# A minibinder against a Bradyrhizobium cupin domain protein

The starting design is a 94-residue minibinder that meets its target mainly through its first two helices. The target is a cupin domain-containing protein from Bradyrhizobium, possibly just one domain of it. Every structure here is a prediction, and all statements about binding are inferred from those structures, with nothing measured.

Target sequence: MQQTSAADRLRRLSWNTADIRPDRQFAYYREAICQAFMNLTPEPTAAPGFLARVDTVGLGDGAVNRVNFPEHVVRRSAADIAASSRRCYYLNLKLAGRCRIQQAGREISLSSGQVGIFDSGERFALLHDRGPALQVASFWVPAEALDQRLPSPPDFAPARVSDDPFVGHLIAETAQVLNASALRASDAENARLFGVLLDLVALSLSRGSREG

Starting design: SVVEVDEDSFKGIPAFMIRIELAQNLEKFLKKQGKDGEKLFEKILDSLDSGEGFRLFMKAFRKVAEKFKKEGKPVDLSNEEFQKEFIKQWKKEN

Here is the predicted structure of the unmutated complex.
Amino acid sequence: MQQTSAADRLRRLSWNTADIRPDRQFAYYREAICQAFMNLTPEPTAAPGFLARVDTVGLGDGAVNRVNFPEHVVRRSAADIAASSRRCYYLNLKLAGRCRIQQAGREISLSSGQVGIFDSGERFALLHDRGPALQVASFWVPAEALDQRLPSPPDFAPARVSDDPFVGHLIAETAQVLNASALRASDAENARLFGVLLDLVALSLSRGSREG
Amino acid sequence: SVVEVDEDSFKGIPAFMIRIELAQNLEKFLKKQGKDGEKLFEKILDSLDSGEGFRLFMKAFRKVAEKFKKEGKPVDLSNEEFQKEFIKQWKKEN
Repeated sequence: MQQTSAADRLRRLSWNTADIRPDRQFAYYREAICQAFMNLTPEPTAAPGFLARVDTVGLGDGAVNRVNFPEHVVRRSAADIAASSRRCYYLNLKLAGRCRIQQAGREISLSSGQVGIFDSGERFALLHDRGPALQVASFWVPAEALDQRLPSPPDFAPARVSDDPFVGHLIAETAQVLNASALRASDAENARLFGVLLDLVALSLSRGSREG
Repeated sequence: SVVEVDEDSFKGIPAFMIRIELAQNLEKFLKKQGKDGEKLFEKILDSLDSGEGFRLFMKAFRKVAEKFKKEGKPVDLSNEEFQKEFIKQWKKEN
């Protein structure tokens, strides 16, 4: 029976607002998402509490954040961007409910099973709706990890990459598998599959630029 | 890795990712010190299982990172001088 390694313990962390006084839950959630993601600004809600959970798993150079929350809006403001010197992409697999992603004067919508990508280097808004129990698996992607896979990085964000007629279904299925297996797979397997996901996303983005 | 630090944040890198890289470097450094280093790493690792222990770990990191920034030194998680200073600060916080 193999013991849990230090590396395995270090790649996982969880925050659960259910363990916090209701009047402090939103502030705790804000702290959790800023620690698991980059600087973000969720809008306060009128509700007396905010039941949410963030589960983070490292994937080599990146991570996946499984987040459960009620309806709300999350923004990345100019101040949030100014606080960051390094860019990432968010690759979001919507698991329950809906998210509308607004960036660069465009809007895409993600329903269950759909995958979208957006850029932390520009302001955005995420509008989460369609139910009280919403879920997303958000892949944190260092910008250089994706950029090195693109021969000429186009202005693509936001994009629903699961819609790509060539590899969109592979993107969606790979993201689903990676999210479902992250806690059970080895670190090496997770890092390799994350690389496969990024290759498929890059392939989709390269075709979209050429076709557009 | 070199981390840019300001007053309130770790620019461009989530605290969770800093936790992973720094702790892995501390493991390598401390295991070179023999049994006493191994025991110290076990204490650090055990503390990271709790939210409070993680908070104190990041508090220690921030203090050493600010010190290095003021001294014009890079905040390099693989650098042994940084790791030594982190361990000193971590002991103060814990």

Helix 1 of the binder makes the broadest contact. Its P14 and M17 lie against target W140, and its F16 rests on target R11, R12, L13 and T56. Helix 2 meets the target's N-terminal helix, where binder L45 covers A6, R9 and L10, and binder D46 and D49 form salt bridges with R9. On helix 3, F54 touches target L13 and W15. The binder's N-terminal loop reaches target S85.

Each candidate is built on the reference, meaning the best design so far, and compared with it.

## The N-terminal loop and the flanks of the interface

The first candidate carries K11L, in the binder loop, where the lysine leans on target S85. It is predicted to bind better and becomes the reference. The leucine only grazes target M38 and S84, so its contacts offer little explanation for the gain.

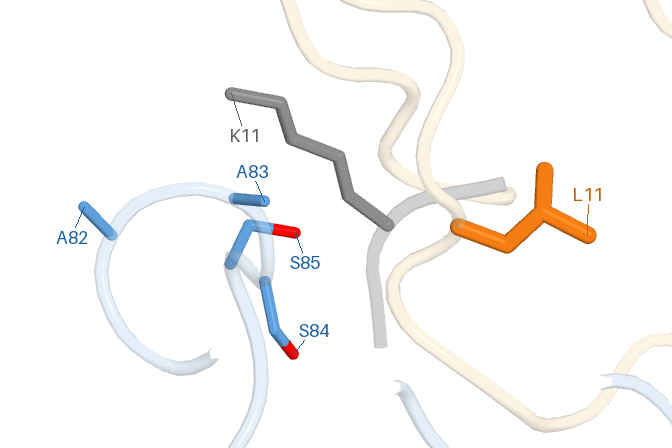
K11L beside target A82 to S85, with the old side chain in gray, the new one in orange and target residues in blue. The close-ups each come from a single predicted structure, whose polar contacts are dashed; the text goes by what most predictions agree on, which may be fewer bonds.

F54R replaces a helix 3 ring that lies against target L13, W15 and Q35. The mutation is predicted to destabilize the complex severely, and F54 stays. No reliable placement of the binder emerges, so there are no new contacts to read. In this background, the binder may depend on the ring's nonpolar contact to hold its position.

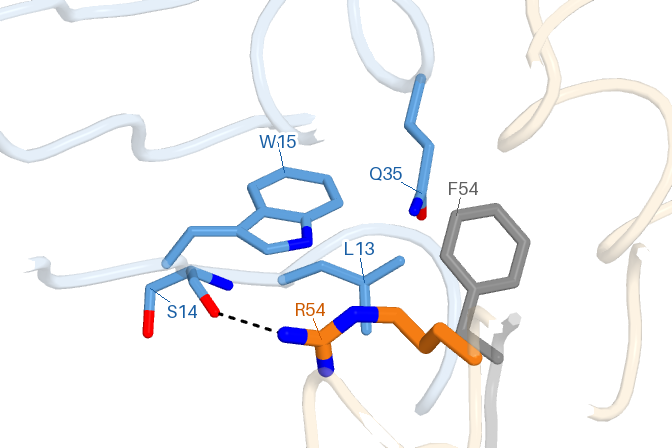
F54R with target L13, S14, W15 and Q35.

L11K/I13P/W90Y restores the loop lysine and changes helices 1 and 4. In the reference, binder L11 skims target M38 and S84, I13 rests on target R86 and W140, and W90 has no consistent contact. This candidate is predicted to bind better, and all three mutations carry forward.

P13 keeps the contact with target W140, K11 brushes target S85 and R86, and Y90 makes no lasting contact. Binder S9 and F10 gain hydrogen bonds to target A82, A83 and S85. Proline often suits the start of a helix and may help position the preceding loop, but the gain cannot be assigned to any one mutation.

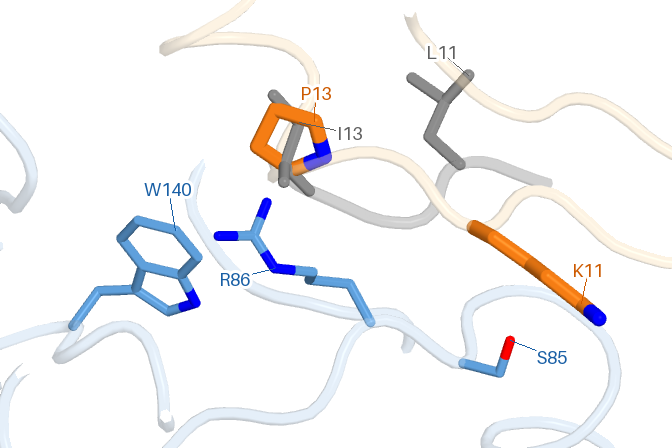
I13P and L11K with target S85, R86 and W140.

## Helix 2 and the target's N-terminal helix

L45Q puts a polar side chain where binder L45 nestles among target A6, R9 and L10. The prediction is for worse binding, so the leucine is kept. Glutamine reaches the same residues and adds a hydrogen bond to the backbone of target A6, while binder S9 loses its bond to target S85. The new bond probably does not repay the cost of moving an amide out of water and onto a largely nonpolar patch.

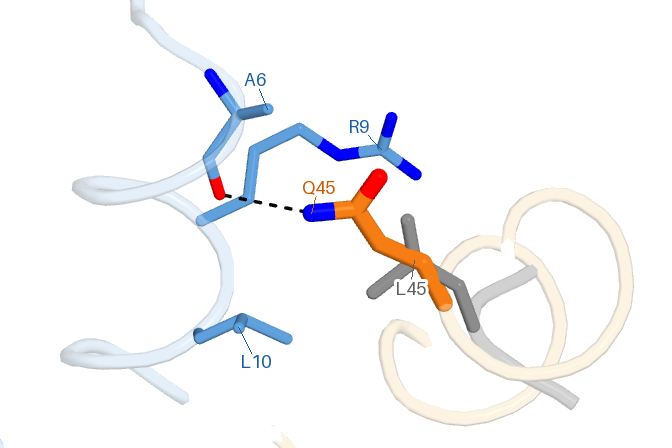
L45Q with target A6, R9 and L10.

D49E lengthens a binder acid that pairs with target R9. Predicted binding is essentially unchanged, and the reference keeps D49. Glutamate preserves the salt bridge, suggesting that either length can supply the charge. The binder also shifts: its S9 and F10 give up their hydrogen bonds, while its E4 and D6 bond to target R86 and S85, respectively.

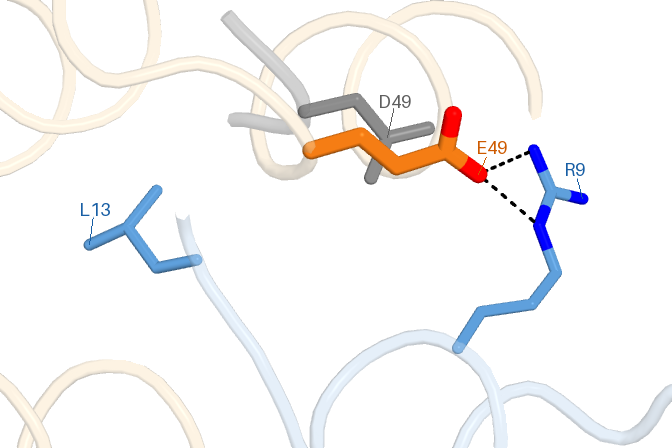
D49E with target R9 and L13.

L45F places an aromatic ring at the leucine that covers target A6, R9 and L10. It is predicted to destabilize the complex and is not kept. The ring meets the same residues, but binder S9, M17 and R55 lose contacts with target S85, D61 and E31. Since glutamine and phenylalanine both fall short, this site seems to favor leucine's size and shape as well as its nonpolar character.

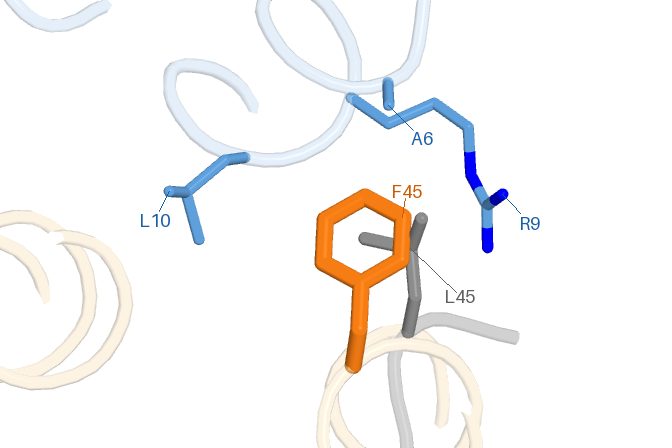
L45F with target A6, R9 and L10.

## Helices 1 and 3 and their neighbors

P14F/R19I/R55Y changes three contacting residues. Binder P14 sits against target F37, M38 and W140, and binder R55 against target E31. Binder R19 touches target L10 and L13 and hydrogen-bonds to the L10 backbone. The candidate is predicted to bind far worse and is dropped. Its position on the target is too uncertain to interpret. Isoleucine cannot make the arginine's side-chain hydrogen bond, and the new rings may crowd the interface, but these effects cannot be separated.

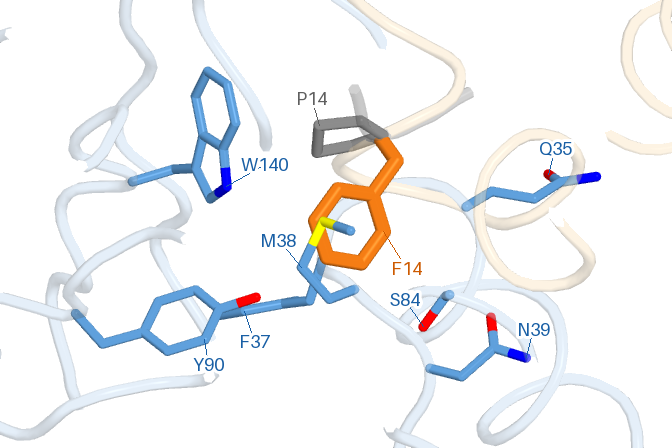
P14F, with the variant laid onto the earlier design's pose, near target F37, M38 and W140.

F16L shrinks a helix 1 residue that spreads over target R11, R12, L13, T56 and V57 and shares a backbone hydrogen bond with target Q35. The complex is predicted to be about as stable as before, and F16 remains. Leucine retains only the contact with target R11, and the binder shifts, rearranging its loop as it does with D49E. The contacts do not make clear why so much can be lost at so little cost.

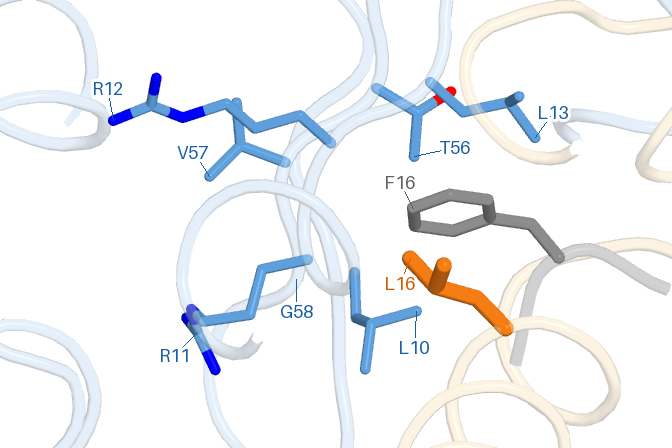
F16L with target L10 to L13 and T56 to G58.

F54R is now made in the reference containing P13 and Y90, where the ring again touches target L13, W15 and Q35. Here it is predicted to stabilize the complex, and it joins the reference. The arginine keeps only the contact with target L13. The binder shifts, trading the hydrogen bonds of its S9 and F10 for bonds from its E4 and D6, and D6 forms a salt bridge with target R86.

A similar shift brings no benefit with D49E or F16L, so movement alone is an incomplete explanation. The opposite outcomes of F54R show that its effect depends on the rest of the binder. The changes at positions 11, 13 and 90 may have made the ring dispensable.

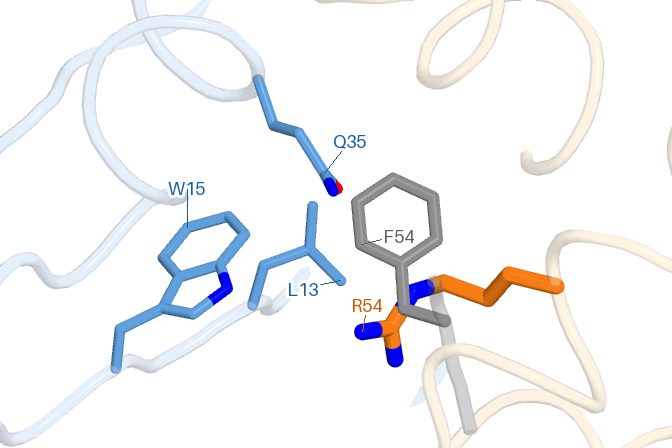
F54R with target L13, W15 and Q35.

R19K/A23V/D46L alters the face toward the target's N-terminal helix. Binder R19 now only skims target L13, A23 rests on target L10, and D46 pairs with target R9. Predicted binding is much worse, and none of the mutations is kept.

K19 has no consistent partner, V23 still meets target L10, and L46 makes only a glancing contact with target R9. The binder moves, and its E4 and D6 lose their bonds to target S85 and R86. Removing the salt bridge at position 46 is a plausible cause, though the bulkier valine or the lysine could also contribute.

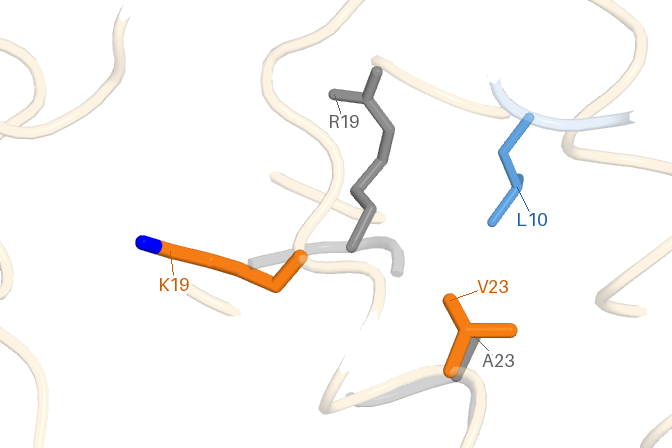
A23V and R19K near target L10, with the old binder laid onto the new pose.

## The start of helix 1 and nearby contacts

In G12A/P13I/L48A, the main contact at stake is that of binder P13 with target A36, F37, M38 and W140. Binder G12 lightly touches target C34 and Q35, and binder L48 grazes target L10. This combination is predicted to destabilize the complex greatly, so the reference stands. The binder has no trustworthy placement. Glycine and proline both have unusual backbone preferences, and replacing them together may reshape the entry into helix 1, although L48A cannot be excluded as the cause.

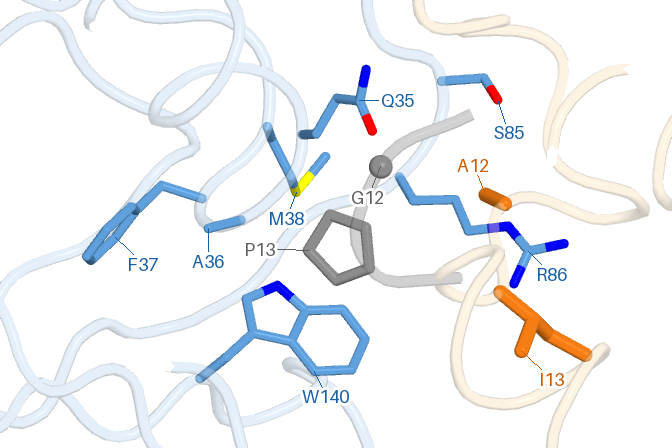
P13I and G12A, with the variant laid onto the earlier design's pose, near target Q35 to M38 and W140.

D6E/F16K/F41Y spans the loop and the first two helices. Binder D6 bonds to target S85 and R86, F16 covers target R11, L13, T56 and G58, and F41 touches target A6. Far worse binding is predicted, and the candidate is set aside. Again the binder cannot be placed with confidence. A lysine at position 16 would bring positive charge onto a partly nonpolar surface beside target R11, which makes it a reasonable but unproven suspect.

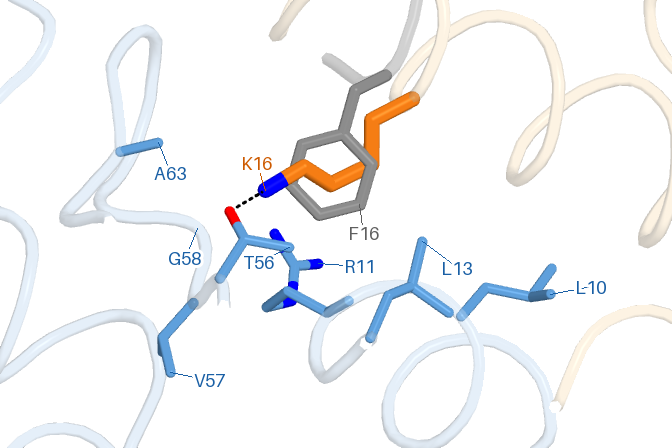
F16K with target R11, L13, T56, G58 and neighboring residues.

P14Y replaces a helix 1 proline that now sits against target R86 and W140. The mutation is predicted to stabilize the complex and is carried forward. Tyrosine keeps those contacts, extends to target M38 and P142, and hydrogen-bonds to the backbone of target R87, while binder Q24 loses a bond to target D187.

The ring probably fills space that proline leaves open, with its hydroxyl able to reach a polar partner. The earlier P14F came with other mutations and in another background, so it does not show that the hydroxyl is essential.

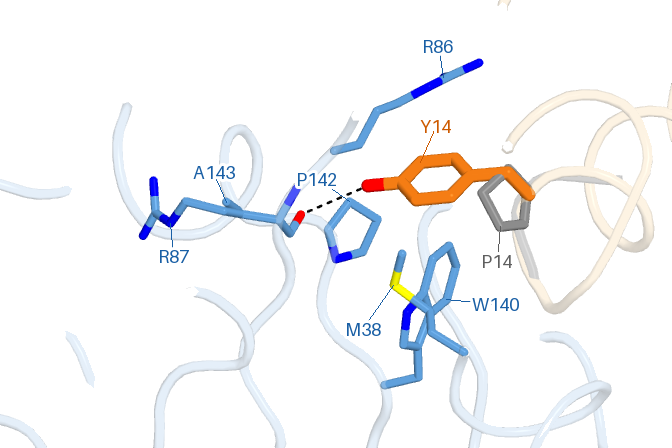
P14Y with target M38, R86, R87, W140, P142 and A143.

## The rim beside target A6

E27M removes a charge from a helix 1 position that only grazes target A6. Predicted binding stays about level, and E27 is retained. Methionine makes the same faint contact, probably too little for its nonpolar surface to matter.

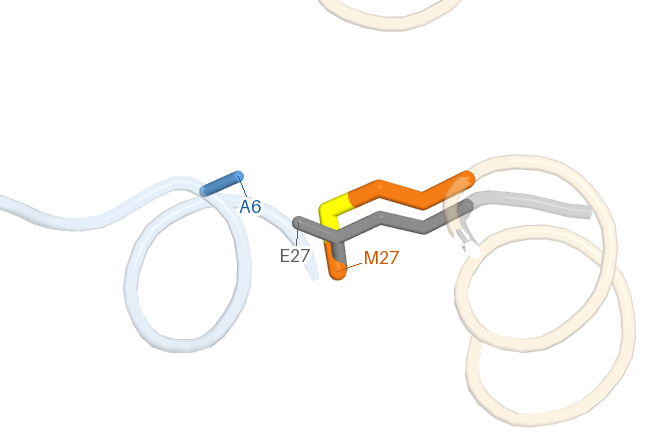
E27M beside target A6.

F41Y, on its own, adds a hydroxyl to a helix 2 ring that brushes target A6. It has no appreciable effect on predicted stability and is not adopted. The tyrosine lightly touches target L10 instead, as suits a tolerant edge position. This points toward D6E or F16K as the cause of the earlier loss, although the reference has since gained Y14.

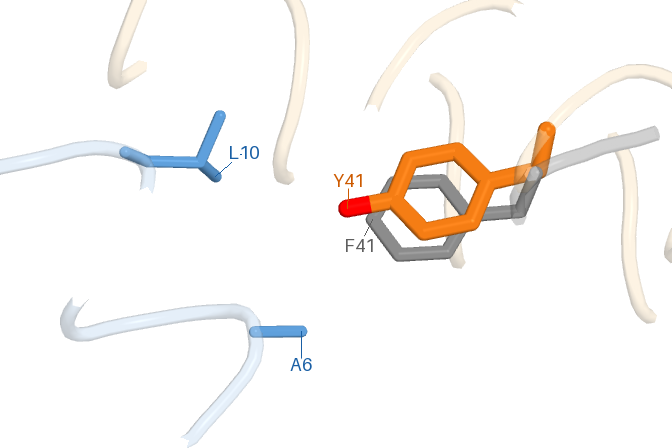
F41Y with target A6 and L10.

E27F puts a ring in place of the binder glutamate that skims target A6. The candidate is predicted to bind about as well as the reference, which stays unchanged. Phenylalanine finds no lasting contact, so like methionine it appears to lie too far out to help.

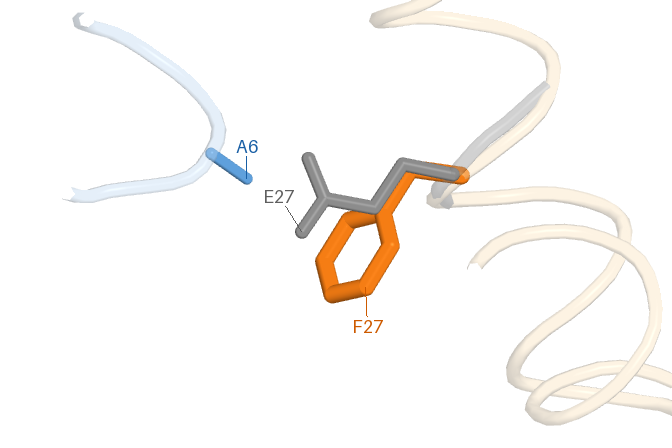
E27F near target A6.

## What the target wants

The best design is the one produced by P14Y, and it differs from the start by I13P/P14Y/F54R/W90Y. It is predicted to bind far better than the starting design, and its interface is modelled with confidence.

Final design: SVVEVDEDSFKGPYAFMIRIELAQNLEKFLKKQGKDGEKLFEKILDSLDSGEGRRLFMKAFRKVAEKFKKEGKPVDLSNEEFQKEFIKQYKKEN

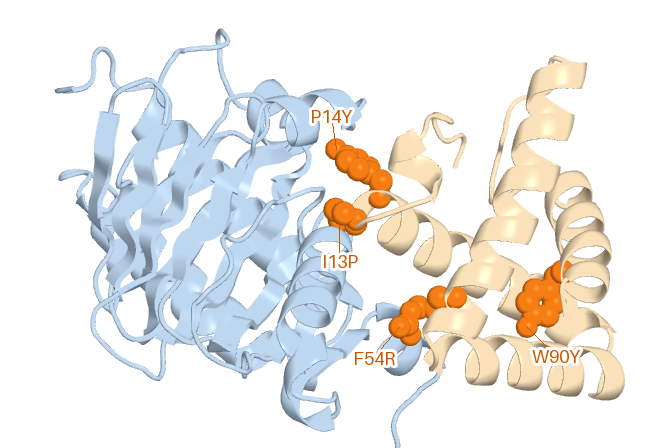
The whole final complex, with the target in pale blue, the binder in pale orange and side chains that differ from the start as orange spheres.

Around target M38 and W140, the predictions favor a close nonpolar fit from the start of helix 1. Binder P13 and M17 provide it, along with Y14, which also bonds to the target's R87 backbone. The neighboring target loop, S84 to R86, is met by polar and acidic binder residues: E4, D6, D8 and S9.

At the target's N-terminal helix, the predictions favor leucine at binder position 45 over glutamine or phenylalanine. Binder D46 and D49 supply negative charge for target R9, and glutamate also serves at 49. Binder I20 and A23 add nonpolar contact with target R11 and L10. Position 16 accepts phenylalanine or leucine, while arginine at 54 is favored only in the later background.

The predictions argue against the combinations that put lysine at 16, remove the acid at 46, replace G12 and P13, or strip R19 and R55, though none isolates a single cause. They show no benefit from the larger or more nonpolar side chains tried at binder rim positions 27 and 41.